Side-chain swaps in a minibinder against a Methanosarcinales DUF4435 protein

The starting design is a 91-residue minibinder modelled against a DUF4435 domain-containing protein from Methanosarcinales. It lays its fourth strand along a target loop, with side chains reaching the neighbouring helices. All structures and outcomes here come from computation, not from experiment.

Target sequence: MKRYLTADDIANNVRMMRTQFRGSVLIIEGSTDMRLYQRFVDDKRCKVIPANGKENAIKVVQILKRSKIEGILTIVDADFWKVDGIRNESSDVLVTDTHDLETMLIASEALERLLEEFTSPYKVEALHMPIRQLLLYTAMPLGLFRWLSSSGKDKLSLRFKDVDFDHFMEVQPLSINIKHLIREVKVNSHGDSLNERAIRKKLMKMLNEDHDPWQICSGHDVVEILAFGLREIFGNSDAHHTNEGIIDRSLRLAYDITMFKKTELYSSILNWEEENVPYIVLSEA

Starting design: GPPPLELLGKRIVQLPENTTLTITVLKIPGFDAAFVILTLDQEGDIVDFVADLNLRDDSTKPDDTMEQIVEKVLDRGEEIGRRFHRKLMAQ

Computed backbone of the complex, before any changes:
Amino acid sequence: MKRYLTADDIANNVRMMRTQFRGSVLIIEGSTDMRLYQRFVDDKRCKVIPANGKENAIKVVQILKRSKIEGILTIVDADFWKVDGIRNESSDVLVTDTHDLETMLIASEALERLLEEFTSPYKVEALHMPIRQLLLYTAMPLGLFRWLSSSGKDKLSLRFKDVDFDHFMEVQPLSINIKHLIREVKVNSHGDSLNERAIRKKLMKMLNEDHDPWQICSGHDVVEILAFGLREIFGNSDAHHTNEGIIDRSLRLAYDITMFKKTELYSSILNWEEENVPYIVLSEA
Amino acid sequence: GPPPLELLGKRIVQLPENTTLTITVLKIPGFDAAFVILTLDQEGDIVDFVADLNLRDDSTKPDDTMEQIVEKVLDRGEEIGRRFHRKLMAQ
Repeated sequence: MKRYLTADDIANNVRMMRTQFRGSVLIIEGSTDMRLYQRFVDDKRCKVIPANGKENAIKVVQILKRSKIEGILTIVDADFWKVDGIRNESSDVLVTDTHDLETMLIASEALERLLEEFTSPYKVEALHMPIRQLLLYTAMPLGLFRWLSSSGKDKLSLRFKDVDFDHFMEVQPLSINIKHLIREVKVNSHGDSLNERAIRKKLMKMLNEDHDPWQICSGHDVVEILAFGLREIFGNSDAHHTNEGIIDRSLRLAYDITMFKKTELYSSILNWEEENVPYIVLSEA
Repeated sequence: GPPPLELLGKRIVQLPENTTLTITVLKIPGFDAAFVILTLDQEGDIVDFVADLNLRDDSTKPDDTMEQIVEKVLDRGEEIGRRFHRKLMAQ
């Protein structure tokens, strides 16, 4: 079992760093996020540190704030905070505009750049719906299911990691088979006692409610559905072997500073810099 | 809380093998599109499919009313539901 750094370990590393480094420190959830944010930070005036998860990232900034350490900024995924009405009270913790970093990429022009490489224009025209819209609303049942599990309303504590999308995705049209989705997650969670009919009824009720797909849908799920759609429905010859990993990396590579500058997150970082002189996070254009 | 999605239309169709197909069309806020829920109920063995459909396609005329558009979505949904039923029965 590999030992991971605790929030206390990471906070201690920052304290030690402060003996020789006086710039800002940006705490983020993980190494994948680091690959993106590192492209936009001033590497001479800001150090980016992954915290091994959202809880650790938040704990690190809390520990350092109580120790009166200045110049520490944390960025985490919004997850379900905005739909749950969770108010972020710290000015040193910022969240993504959408559910997570990947949905921010999907909302940007990076998606169009990716689609130019992997779609057949003829097949795309046959869809009669923009792919971005199609992906988000197709992902809604799974996003709502994740929310049901994580909110504590029914205390399901289900495991969604490594579910096989081929077991519940359909073509013509791109769609989700709800019975197969519930069964896939139940099997994946080793939840022999889970009542599939009760879960179905709850999900159908939630699908009748007005939810913001940009806050409900996990970027992982949207990317998995995009990869499925590229393989089965609207992809060109290059799309035959697409998977979540290829698509995720392609979106990150296509995403640039001009797209990031359009986000609320970018503006929030600039505001943090104004409130925390002399600390700088973002590189100059 | 936010209001529920707006029900645009519903259709119930009887299919072979004691199967009832229900097509439910709900408005997707902010888009010219709908959630279409297709429920196949064979004597209590229920399978739901959730898909997105454009409200308008090649069959839609510029002067169609919303009621006429929804009827055409229901026609498309029924065609899809019958295909899923045939796939399930072929197993």

On that strand, binder Asp48 and Val50 form backbone hydrogen bonds with target Ile178 and Ile176. Binder Asp45 and Asp48 also make salt bridges to target Lys179 and Arg200. From the third strand, Phe35 and Ile37 rest against target Tyr137 and Met204, while the binder's N-terminal loop follows target Asn208 to Asp210. Each round is compared with the working design, the best so far.

Round 1 tries Asp48Val + Leu53Ala, and modelled binding moves sharply downward. Binder Asp48 ordinarily lies against target Ile178 and Met204 while pairing with Arg200, and its strand-mate Leu53 touches target Pro173. The variant cannot be placed reliably, so the missing charge and shortened side chain are only plausible causes. Neither swap is kept.

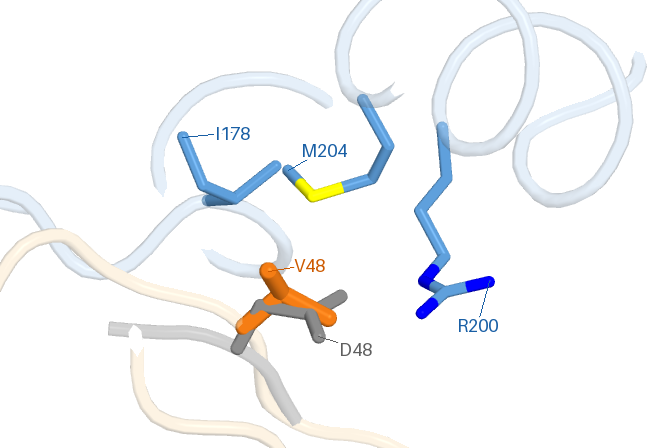
Asp48Val on the earlier pose, with the old side chain gray, the new one orange, and target Ile178, Arg200 and Met204 blue. Each close-up shows one of several predicted models, with close polar atoms joined by dashes; the text goes by what most predictions agree on, which may be fewer bonds.

In round 2, the Gly44Trp + Asp58Asn variant's engagement with the target likely fades severely. Both positions sit in binder loops, where Gly44 hydrogen-bonds through its backbone to target Arg197 and Asp58 grazes target His128. No dependable pose emerges. Tryptophan may not fit a turn that suits glycine, but the swaps are not tested separately. The starting design stays.

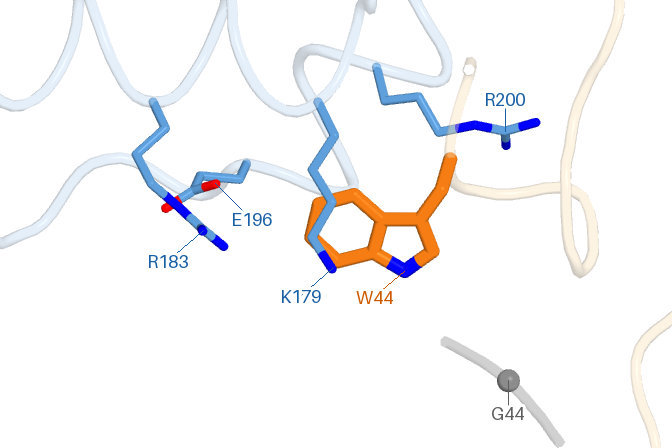
Gly44Trp overlaid on the earlier pose, near target Lys179, Arg183, Glu196 and Arg200.

Round 3's Phe49Tyr + Ala51Phe variant is predicted to bind the target better. On the binder's fourth strand, Tyr49 keeps phenylalanine's contacts with target Glu170 and Asn177. Where Ala51 reaches only target Ser175, Phe51 also covers Pro173. Aromatic rings pack well against proline, which may explain the gain, although several contacts elsewhere also change. Both swaps enter the working design.

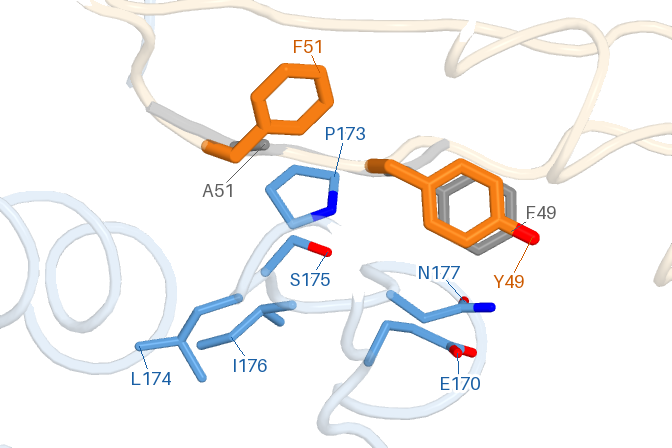
Phe49Tyr + Ala51Phe beside target Glu170, Pro173, Ser175 and Asn177.

Round 4 brings Ile46Asp + Phe51Lys, and per the model, binding drops steeply. On the fourth strand, binder Asp46 retains isoleucine's contact with target Arg200 and adds a salt bridge. Binder Lys51, however, loses target Ser175 and only brushes Pro173, and the pose shifts. Losing the ring probably outweighs the new charge pair. Both swaps are dropped.

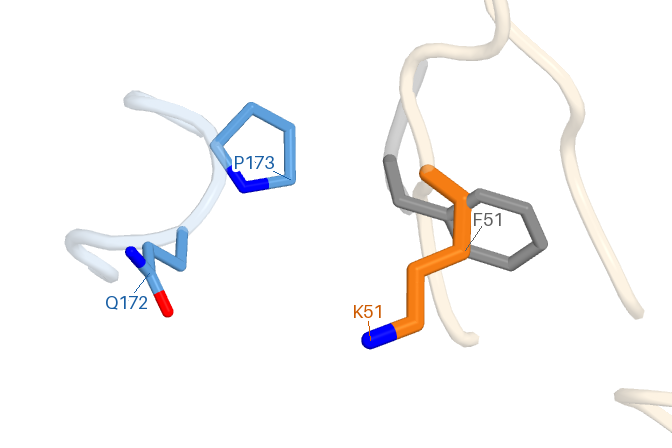
Phe51Lys near target Gln172 and Pro173, with the old binder superimposed on the new pose.

With Tyr49Phe + Asn54Pro in round 5, engagement likely intensifies. Binder position 49 returns to phenylalanine with the same partners. Further along the strand, Pro54 gives up asparagine's hydrogen bond to the target His128 backbone but still nestles against His128 and Met129. Binder Asp58 and Gly44 pick up hydrogen bonds to target His128 and Arg197, while binder Asp52 leaves target Tyr137. Proline's rigidity may steady the loop that follows. Both swaps carry forward.

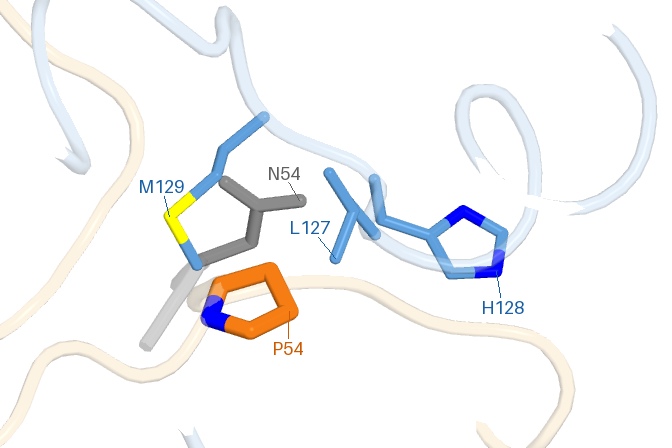
Asn54Pro beside target Leu127, His128 and Met129.

Round 6's Ile37Arg + Val47Leu variant is expected to bind far worse. On the binder's third strand, position 37 trades target Met204 for packing and a hydrogen bond to the backbone of Leu207. On the fourth, Val47 skims target Asn177 and Lys179, whereas Leu47 has no lasting partner. The binder sits differently, perhaps because a long, charged arginine cannot occupy isoleucine's nonpolar site. The working design is unchanged.

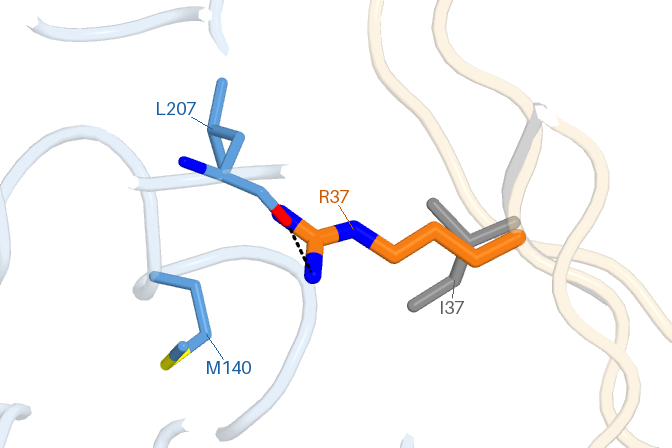
Ile37Arg near target Met140 and Leu207, with the old binder superimposed on the new pose.

After Arg56Tyr + Asp57Thr in round 7, computed binding moves neither up nor down. Before and after, binder position 56 grazes target His128 and position 57 leans on it. Binder Asp58 loses its hydrogen bond to that histidine without evident cost, suggesting that this binder loop is tolerant. The swaps are not retained.

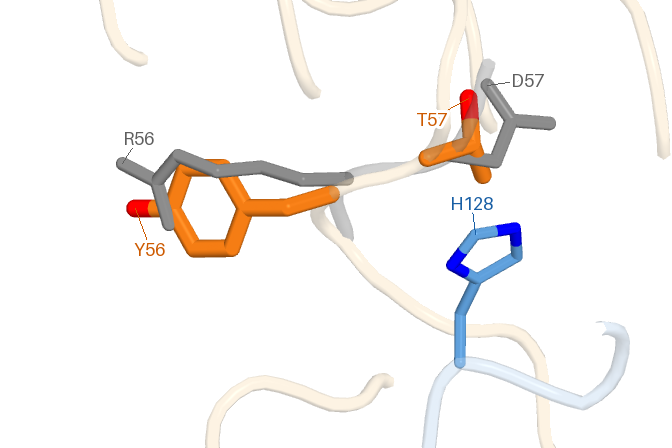
Arg56Tyr + Asp57Thr around target His128.

Round 8 tests Phe31Gln + Phe49Arg, and engagement likely weakens greatly. In the working design, loop residue Phe31 meets target Gln133, and Phe49 lies across target Glu170 and Asn177. Arginine could in principle pair with that glutamate, but the model finds no convincing arrangement. One or both rings probably supply packing that flexible polar chains cannot, and both stay.

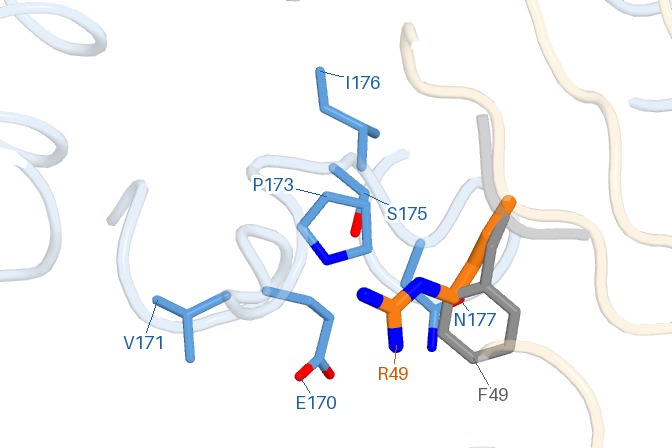
Phe49Arg on the earlier pose, among target Glu170, Pro173, Ser175 and Asn177.

In round 9, the Ile46Tyr + Asp48Phe variant is predicted to bind much worse. Both original strand residues contact target Arg200, and the swaps remove a salt bridge while adding two bulky rings. Crowding and lost charge are reasonable guesses, since the variant's placement is uncertain. It is set aside.

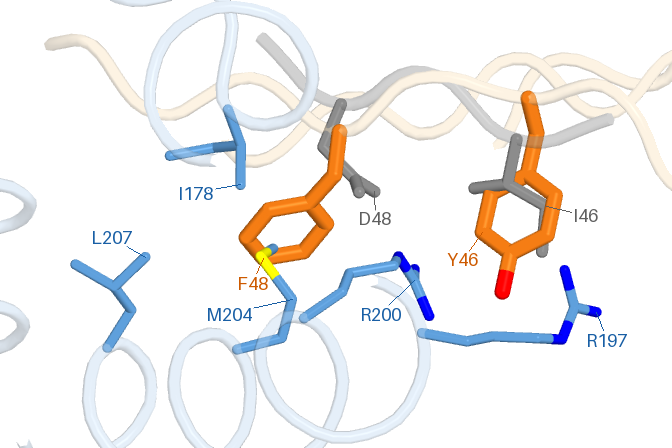
Ile46Tyr + Asp48Phe on the earlier pose, facing target Ile178, Arg197, Arg200 and Met204.

Round 10 makes Phe49Tyr + Asp52Val, and modelled binding stays level. Binder position 49 keeps its partners. Binder Asp52, by now against target Met129 and Leu134, becomes a valine touching Met129 and Tyr137. This looks like an even exchange of packing, with little need for the charge. The working design stands.

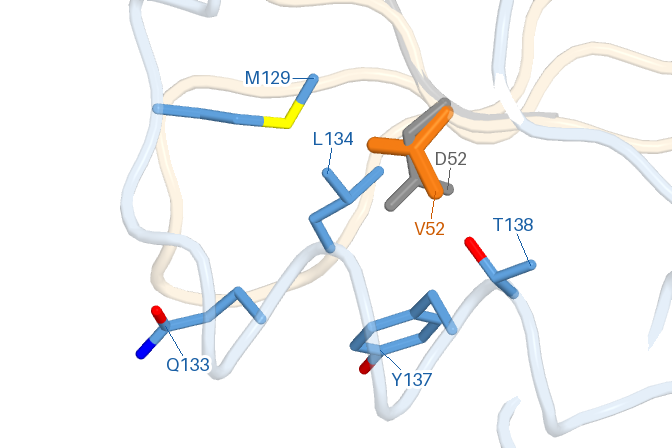
Asp52Val among target Met129, Leu134 and Tyr137.

In round 11, the Asp45Tyr + Asp48Tyr variant's engagement likely falls off sharply. The swaps remove the fourth-strand acids that pair with target Lys179 and Arg200, and no trustworthy pose results. Neutral rings presumably complement this basic patch poorly. Both aspartates remain.

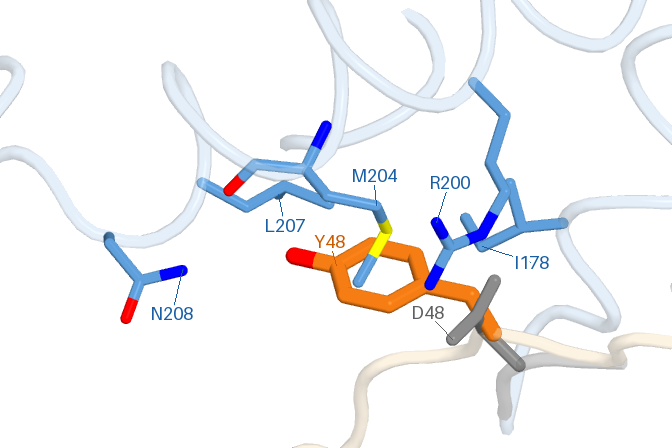
Asp48Tyr on the earlier pose, near target Ile178, Arg200 and Met204.

Round 12's Asp48Gln + Asp57Leu variant is computed to bind far worse. Its position on the target is unresolved, so new contacts cannot be read. Glutamine is polar but cannot reproduce the salt bridge to target Arg200. Binder Asp57, which touches target His128, tolerates threonine in round 7, so suspicion falls mainly on position 48. Neither swap is adopted.

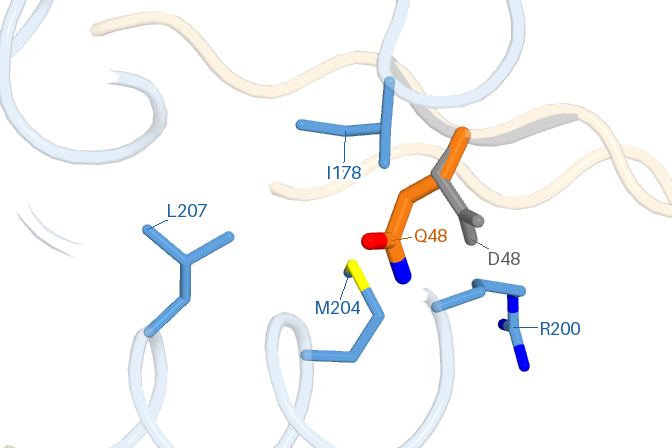
Asp48Gln on the earlier pose, beside target Ile178, Arg200, Met204 and Leu207.

Round 13 introduces Pro2Ile + Arg83Glu, and per the model, binding hardly moves. At the binder's N-terminus, Pro2 touches only target His211, while Ile2 adds Trp147, Glu209 and Asp210. In the binder's helix, Glu83 loses arginine's packing and hydrogen bond with target Gln172, and Lys87 loses its salt bridge to target Glu170. Gains and losses may cancel, or both sites may matter little. The swaps are left behind.

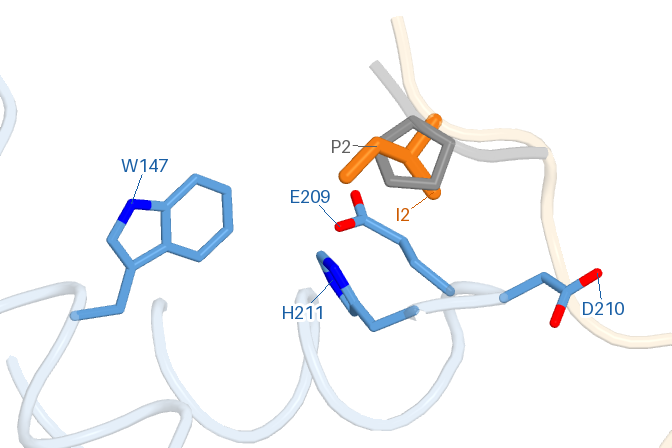
Pro2Ile beside target Trp147, Glu209, Asp210 and His211.

With Ile46Glu + Phe49Tyr in round 14, engagement likely remains steady. Binder Glu46 preserves isoleucine's packing against target Arg200 and adds salt bridges to Arg197 and Arg200, while binder Tyr49 keeps the same neighbours. The contacts do not explain why the extra charge pairs bring no gain. The working design is kept.

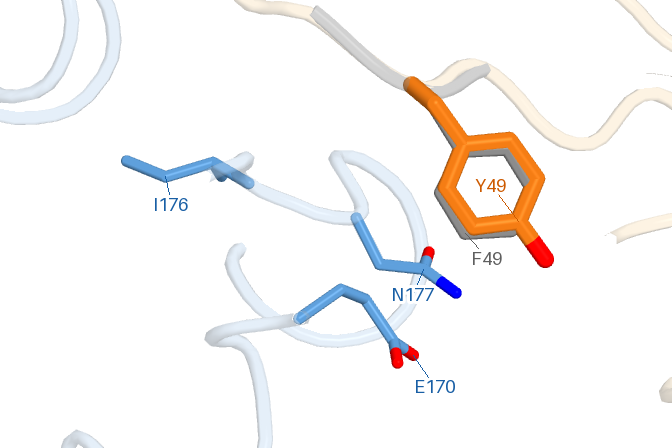
Phe49Tyr beside target Glu170, Ile176 and Asn177.

The best design overall comes from round 5. It differs from the start by Ala51Phe + Asn54Pro and is predicted to bind far better, with a confidently modelled interface.

Final design: GPPPLELLGKRIVQLPENTTLTITVLKIPGFDAAFVILTLDQEGDIVDFVFDLPLRDDSTKPDDTMEQIVEKVLDRGEEIGRRFHRKLMAQ

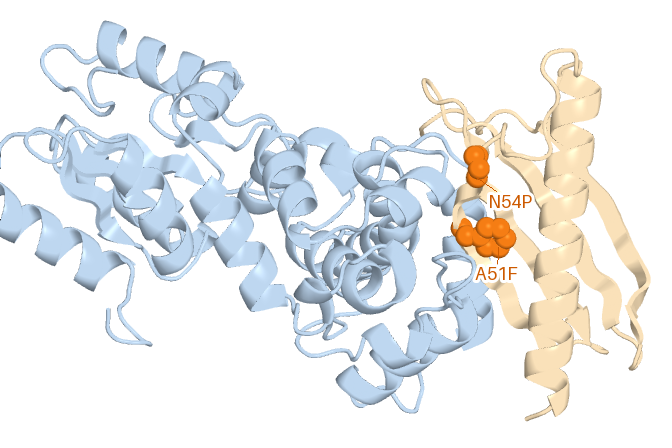
The whole final complex, with the target pale blue, the binder pale orange, and binder Phe51 and Pro54 as orange spheres.

The predictions favor a binder whose fourth strand pairs with the backbone of target Ile176 and Ile178 and presents Asp48 to target Arg200. Every variant replacing that aspartate fares far worse, although each carries a second swap. They also favor binder Phe51 over target Pro173 and binder Pro54 beside target His128 and Met129, again inferred from paired swaps. Binder position 49 accepts phenylalanine or tyrosine against target Glu170 and Asn177, while positions 2, 46, 52, 56, 57 and 83 show some latitude.

The same predictions argue for keeping binder Ile37 nonpolar against target Met204, and for leaving binder Phe31, Gly44 and Asp45 in place. The changes to avoid on the binder appear to be a neutral residue at 48, bulk at 44, and positive charge at the packing positions 37, 49 and 51.